Designing a nanobody against a Clostridium DUF3783 protein

The target is a DUF3783 domain-containing protein from Clostridium, possibly just one domain of it.

Target sequence: MNSSKNILVYGVEPSKILFLNSFFSKNRLPSCNCIDDSMENMIMSDILKDASKNTKCSSSKQSIIIFNNLSQVEMSTAIALIKKVLKPKPIFASITPNSITWTFAQLKEELINEKKFFEGK

Starting nanobody, numbered sequentially like the target: QVQLQESGGGLVQSGGSLRLSCAASRNDLRWSDMGWYRQAPGNQRELVASIDVLGDIEYVDSVKGRFTISRDIAENTVYLQMNSLNPEDTAVYYCKGDAFLIRGLRDYWGKGTQVTVSS

A model of the two together, with the target as the first chain:
């Protein structure tokens, strides 16, 4: 398991990443690590291994935030800050023992399908 | 499963006051954004007041100065104090919260409580 704390960000424009990083720094949270569609076939554990090296982000219809190894306090704080910057709110998730072994494509599809299911009820 | 239960609604004369309560179960309000929404017949559900994890509060303009949202962590309950009520405040009031559970953040709604303000 990767022991680093990560906030993975998908589908968020760069100007908003700058705002998020400023808020995160002031709150002792890790900086955003961008992921994009070129990484779809990568396994999440491999993405997390090299997360600090990905600095490019681009906007998408559906943004996604994935937490790795953050405490409840850290995640709750991050979520509150992100909601101030991103409208509409993104999908929020955390890495689990199951999802760490999935590709980003698999995780993304699962998260989007879950959102559709809950919103359709 | 997270459950939210509203109480405190009822019939009140114009100028009166009511206090709504929202008791939460199976989540910890310290880590939840909470809010009150209302829906009058024929209208869309609208935000009335919210309080986030950081303690930041938002009100819709029409209730500012009259309504106060607060929370009691020990009782795991969110309140909406409604003063100087007028007939346009008549609606079903819903409590909404979120919880970060197994796979992510989910929104949960209470069943609602009716507030009726007579002229």
């Amino acid at each position: 398991m990767n022991s680093s704390k990560n906030i993975l960000v998908y589908g968020v424009e760069p100007s908003k990443i700058l705002f998020l990083n400023s808020f995160f720094s002031k709150n002792r949270l890790p900086s955003c690590n961008c992921i994009d569609d070129s990484m779809e076939n990568m396994i999440m554990s491999d993405i997390l291994k090299d997360a600090s090296k990905n600095t490019k982000c681009s906007s998408s219809k559906q943004s996604i935030i994935i937490f790795n190894n953050l405490s409840q306090v850290e995640m709750s704080t991050a979520i509150a800050l992100i909601k101030k910057v991103l409208k509409p709110k993104p999908i929020f998730a955390s890495i689990t023992p199951n999802s760490i072994t999935w590709t980003f494509a698999q995780l993304k599809e699962e998260l989007i399908n879950e959102k559709k299911f809950f919103e359709g009820k | 499963q997270v459950q939210l239960q509203e109480s405190g609604g009822g019939l009140v004369q114009s100028g009166g006051s009511l206090r709504l309560s929202c008791a939460a179960s199976r989540n910890d309000l310290r880590w939840s954004d909470m809010g009150w929404y209302r829906q009058a017949p024929g209208n869309q559900r609208e935000l009335v007041a919210s309080i986030d994890v950081l303690g930041d509060i938002e009100y819709v303009d029409s209730v500012k100065g009259r309504f106060t949202i607060s929370r009691d962590i020990a009782e795991n309950t969110v309140y909406l104090q409604m003063n100087s009520l007028n007939p346009e405040d008549t609606a079903v009031y819903y409590c909404k919260g979120d919880a970060f559970l197994i796979r992510g953040l989910r929104d949960y709604w209470g069943k609602g409580t009716q507030v009726t303000v007579s002229s």

However plausible they seem, the structures and binding effects that follow are computed, not measured.

The first design makes the swap D52→K in CDR2 of the starting nanobody, our template, and is predicted to weaken binding greatly. D52 forms a salt bridge with K84, on a target helix. With lysine in its place, the nanobody can no longer be reliably positioned on the target. The likely cause is that an attraction has become a repulsion between positive charges.

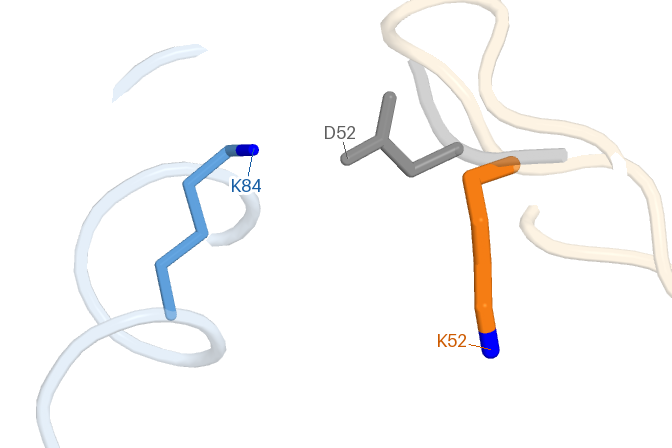
D52→K beside the target's K84, with the old side chain in gray, the new one in orange and target residues in blue. In every panel, a dashed line is a polar contact in that particular model; the discussion ignores those that don't recur across predictions.

With L105→F/R106→K in CDR3, the modelled interface deteriorates sharply. In the template, L105 rests against the target's I79 and F92, while R106 pairs with the target's E114 and lies along its F118. The variant has no dependable binding mode. Phenylalanine may be too bulky, or lysine may be a poor substitute for arginine's flat guanidinium group, but a double swap cannot tell us which.

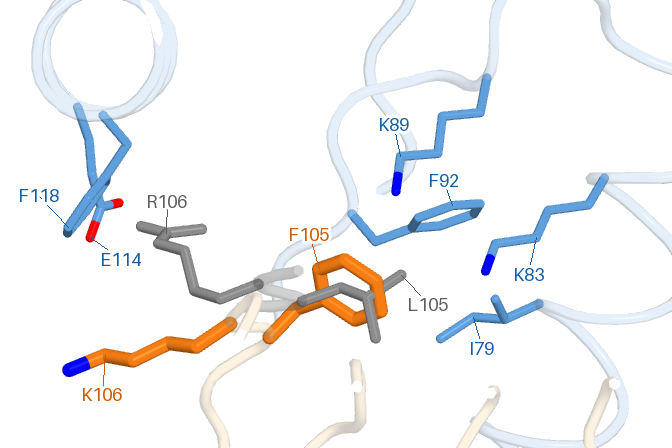
L105→F/R106→K, with target residues including I79, F92, E114 and F118.

L54→E, in CDR2, is predicted to be very harmful. The leucine covers A80 and L81 on the target helix, and with glutamate no convincing complex emerges. Although the target's K84 is nearby, this spot seems to call for a nonpolar side chain.

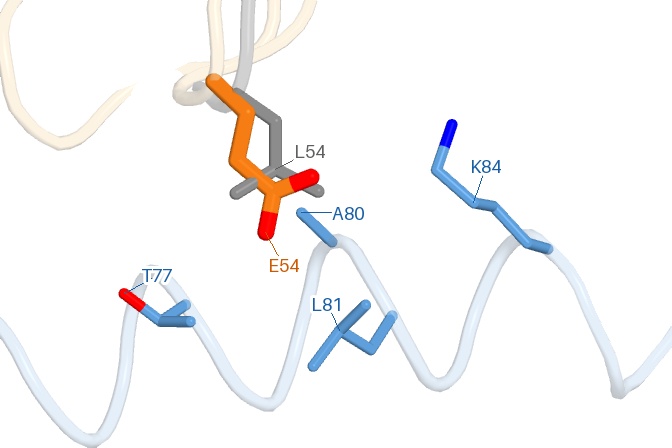
L54→E laid onto the template's pose, with target residues T77, A80, L81 and K84.

The next design tries L54→S, and the modelled interaction gets much weaker. Again the placement becomes uncertain. Serine is small and neutral, so charge alone cannot explain both results at this position. What the two swaps share is the removal of leucine's hydrophobic contact with the target's A80 and L81.

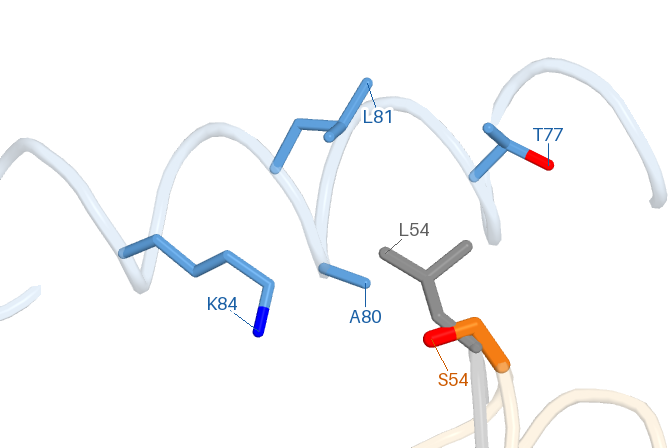
L54→S laid onto the template's pose, with target residues T77, A80, L81 and K84.

In CDR1, D33→N is predicted to weaken binding severely. D33 makes a salt bridge with the target's K83, whereas the asparagine variant finds no well-defined position on the target. Asparagine has almost the shape of aspartate but no charge, which suggests that the charge is what matters.

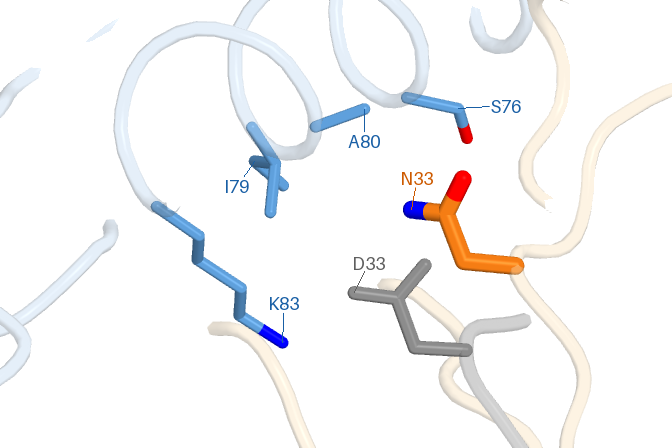
D33→N, with target residues S76, I79, A80 and K83.

With R103→L in CDR3, the modelled interface improves. The arginine forms salt bridges with the target's E110 and E114. Leucine gives these up, but nestles against the target's W102 and E110, makes a backbone-to-backbone hydrogen bond with its strand residue S94, and bonds to its E114 through backbone. Nearby, the binder's L101 gains contact with the target's E114 and F118, and the binder's G104 gains a backbone hydrogen bond to E114. A closer-fitting loop apparently outweighs the lost charge pairs. This design becomes the template.

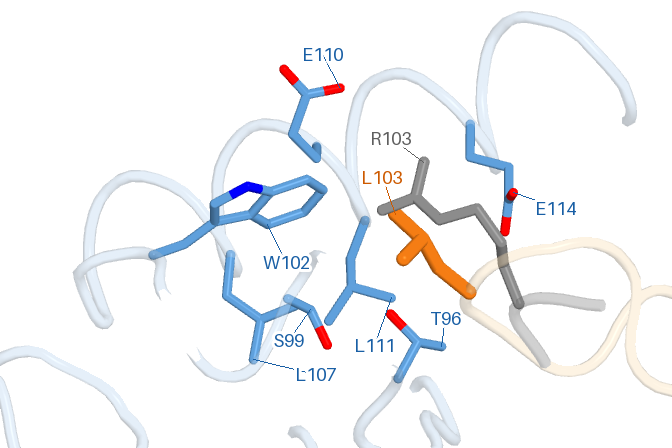
R103→L, with target residues including W102, L107, E110, L111 and E114.

D33→E/F100→I, spanning CDR1 and CDR3, is predicted to strengthen binding greatly. E33 keeps the salt bridge with the target's K83. I100 occupies the same largely hydrophobic pocket as the phenylalanine, formed by the target's F67, M75, I79, F92 and A93, and adds contact with S94 and a backbone hydrogen bond to Q72. In CDR1, W31 lets go of the target's Q72, V73 and S76, while R30 takes over at Q72 and V73. The loops seem to settle into a better fit, though neither swap can be credited alone. Both are carried into the new template.

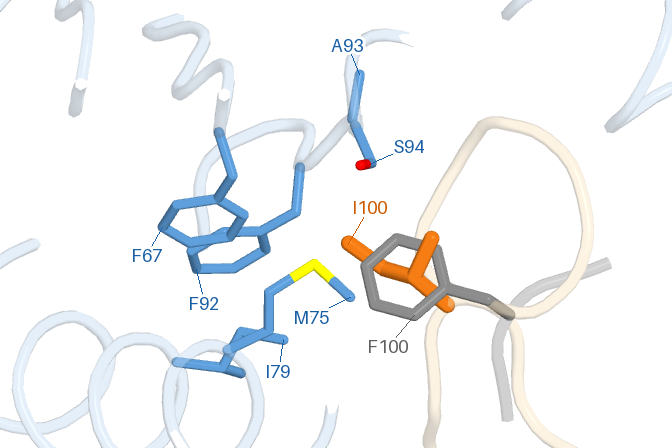
F100→I, with target residues F67, M75, I79, F92, A93 and S94.

The modelled interaction gets far weaker with R30→D/I100→V. D30 preserves the arginine's contacts with the target's Q72 and V73 and adds a backbone hydrogen bond to S76. V100 keeps its backbone bond to the target's Q72, but of the pocket residues it reaches only M75. Valine is one carbon shorter than isoleucine, so an underfilled pocket is a plausible cause, although the charge reversal at position 30 may contribute.

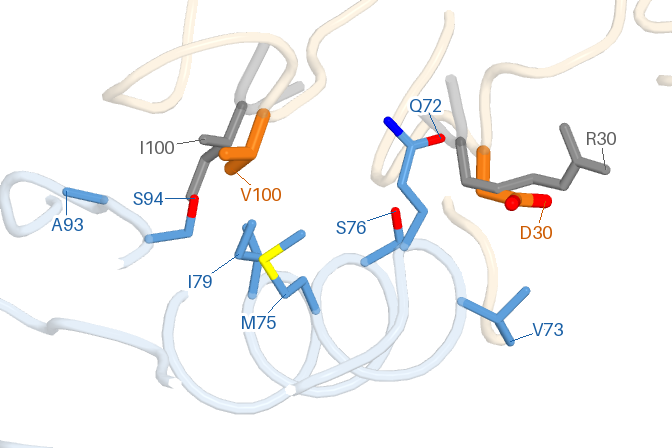
R30→D/I100→V, with target residues including Q72, V73, M75 and I79.

L103→I is predicted to be harmful. In the current template, L103 sits among the target's W102, L107, E110 and L111. Isoleucine retains the backbone pairing with the target's S94 and makes a backbone hydrogen bond to E114, but loses touch with L107. Since these side chains are isomers, shape is the likely issue: leucine branches farther from the backbone and carries more bulk at its tip.

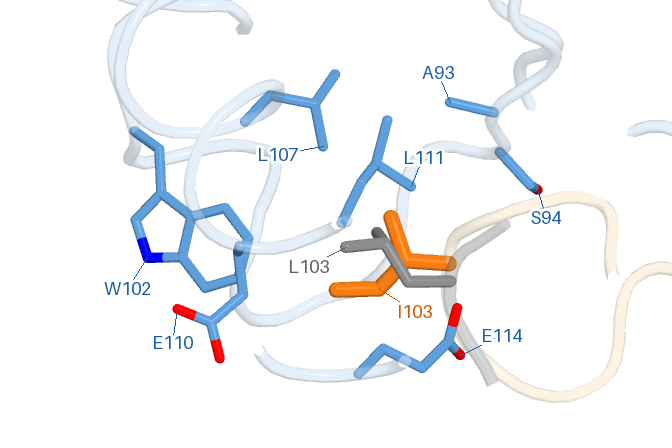
L103→I, with target residues including S94, W102, L107, E110 and L111.

With L103→V, the modelled interface also deteriorates. Valine holds the backbone pairing with the target's S94 but loses all of leucine's side-chain packing, and the binder's G104 loses its hydrogen bond to the target's E114. Being hydrophobic is evidently not enough here; the side chain probably needs leucine's reach.

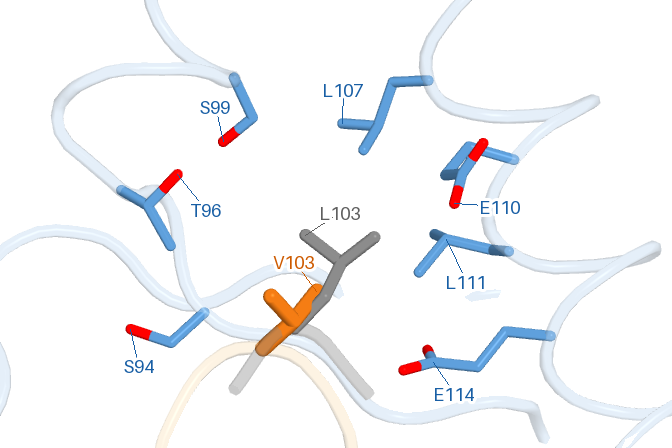
L103→V, with target residues including S94, L107, E110, L111 and E114.

Back in CDR1, R30→H is predicted to be harmless, with no real gain either. Like arginine, histidine lies against the target's Q72 and V73 and keeps the backbone hydrogen bond to Q72. These contacts do not seem to require arginine's length or full positive charge. The template retains R30.

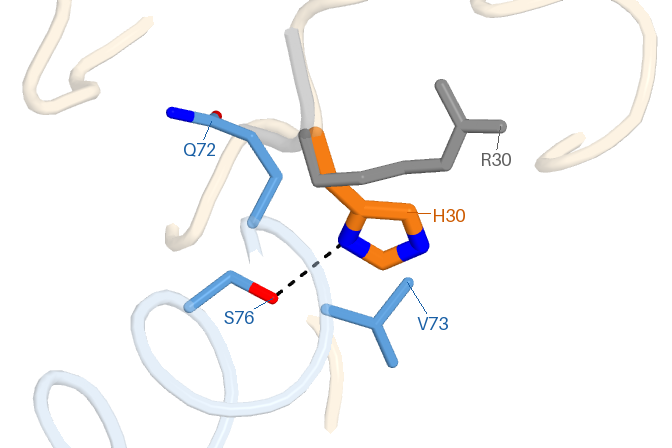
R30→H, with target residues Q72, V73 and S76.

The design with S32→N, also in CDR1, has a much weaker modelled interaction. S32 sits tight against the target helix, touching S76 and I79 and hydrogen bonding to the backbone of S76 and A80. Asparagine keeps only the I79 contact. Elsewhere, the binder's R30 loses the target's V73, and I100 loses its hydrogen bond to the target's Q72. The larger side chain may be nudging the nanobody off the helix.

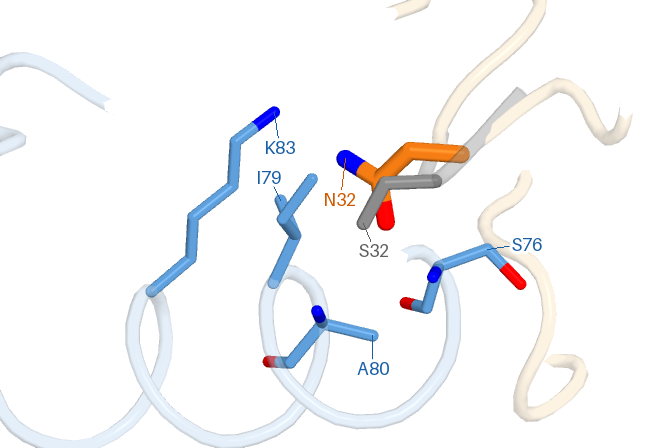
S32→N, with target residues S76, I79, A80 and K83.

I100→T/R106→W, both in CDR3, is predicted to weaken binding. Unlike isoleucine, T100 makes no lasting contact with the target. R106, which in this template touches only the target's F118, gives way to a tryptophan that spreads over I91, E114, K115 and F118 and hydrogen bonds to E114. The binder's W31 replaces R30 against the target's Q72 and V73, and its V53 meets the target's S76. The added contacts apparently do not make up for the vacated pocket.

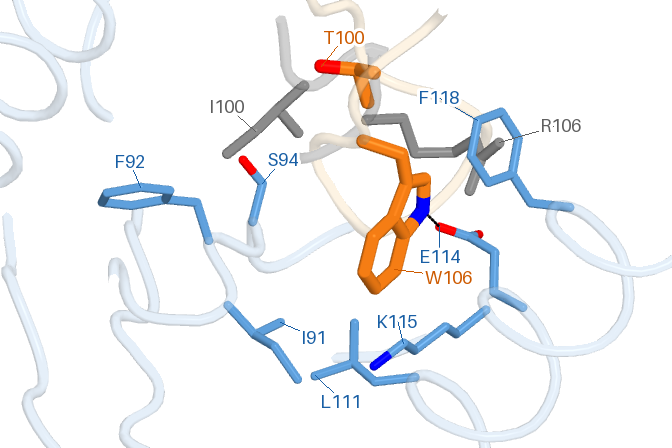
I100→T/R106→W, with target residues including I91, E114, K115 and F118.

I100→T on its own is predicted to be severely harmful. Isoleucine's pocket contacts give way to no trustworthy arrangement at all, probably because threonine is too short and polar for the site. The milder loss in the preceding design suggests that W106 partly compensates for T100. Whether it would help alongside I100 is untested.

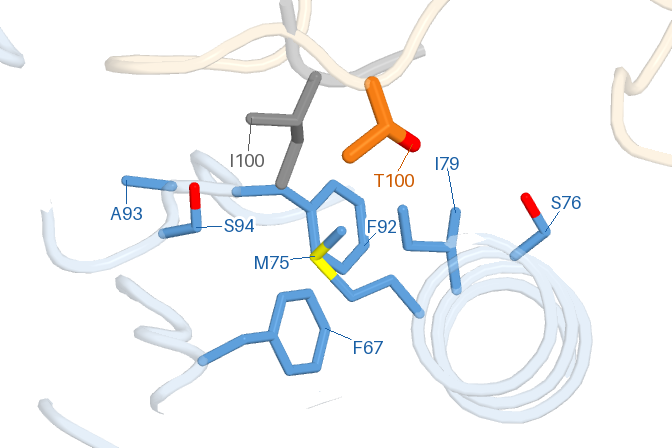
I100→T, with target residues including F67, M75, I79, F92 and A93.

With S32→E, the modelled interface deteriorates greatly. Glutamate touches the target's S76, I79, A80 and K83 and even forms a salt bridge with K83, while the binder's R30 and V53 gain contact with the target's S76. Yet serine's hydrogen bonds to the helix backbone disappear, as does the bond from I100 to the target's Q72. Asparagine loses the same bonds, suggesting that a small hydroxyl is worth more here than extra contact or charge.

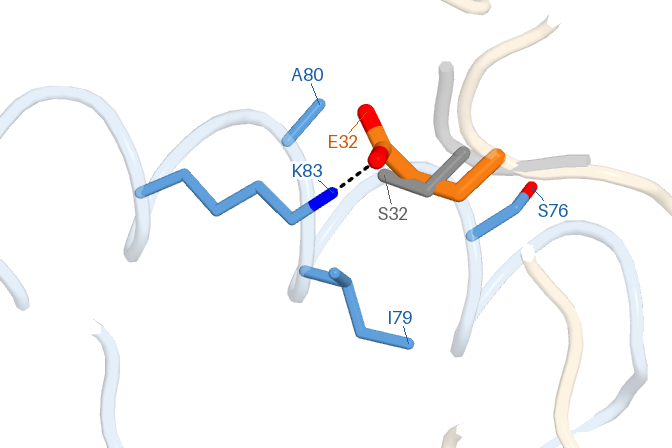
S32→E, with target residues S76, I79, A80 and K83.

The CDR3 swap I102→G is predicted to be helpful. The isoleucine only grazes the target's T96 and E114, and glycine is similarly marginal, brushing S94 and T96. The contacts do not explain the gain, though glycine's backbone freedom might let the loop turn more easily between I100 and L103. This design becomes the template.

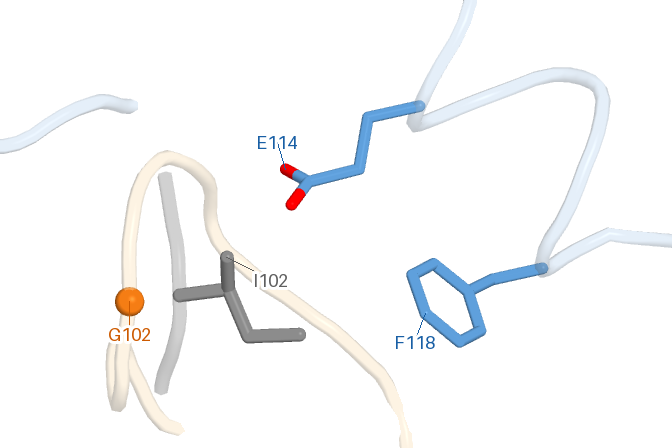
I102→G, with target residues E114 and F118.

G104→Y, in the same loop, is predicted to weaken binding sharply. The glycine makes a backbone hydrogen bond to the target's E114. Tyrosine instead hydrogen bonds to E110 and presses against E110, L111 and E114, and the binder's R106 regains its salt bridge with E114. However, I100 loses contact with the target's F92, and L103 with its E110. The ring probably displaces neighbours that matter more than its own contacts do.

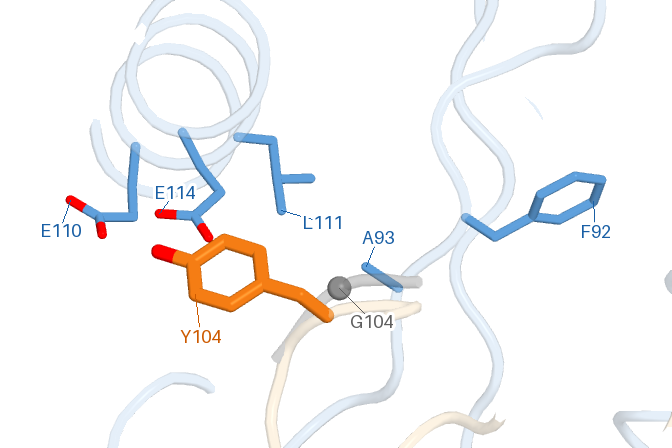
G104→Y, with target residues F92, A93, E110, L111 and E114.

The best design overall carries D33→E/F100→I/I102→G/R103→L. It has a confidently modelled interface and is predicted to bind much more strongly than the starting nanobody.

Final sequence: QVQLQESGGGLVQSGGSLRLSCAASRNDLRWSEMGWYRQAPGNQRELVASIDVLGDIEYVDSVKGRFTISRDIAENTVYLQMNSLNPEDTAVYYCKGDAILGLGLRDYWGKGTQVTVSS

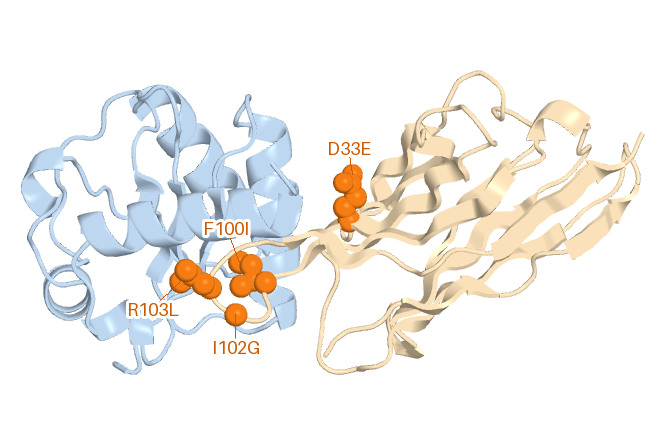
The final complex, with the target in pale blue, the binder in pale orange and the side chains that differ from the start as orange spheres.

For this target, the predictions favor a CDR3 with well-fitted hydrophobic side chains. Isoleucine at binder position 100 fills the pocket around the target's F67, M75, I79 and F92, and leucine at 103 reaches its W102, L107 and L111. L105 adds contact with the target's I79 and F92, and the backbones of L103 and L105 pair with the target's strand at S94 and F92. Glycine is preferred at binder positions 102 and 104.

Along the target's helix, the predictions favor acidic partners for the lysines: the binder's E33 and D98 for K83, and D52 and D56 for K84, although only positions 33 and 52 are tested. They also favor leucine at binder position 54, over the target's A80 and L81, and serine at 32, against the helix backbone. Position 30 accepts arginine or histidine.

The predictions argue against removing the negative charge at 33 or reversing it at 52, placing polar residues at 54 or 100, using the β-branched isoleucine or valine at 103, and adding bulk at 32 or 104, even when the larger side chain brings new contacts.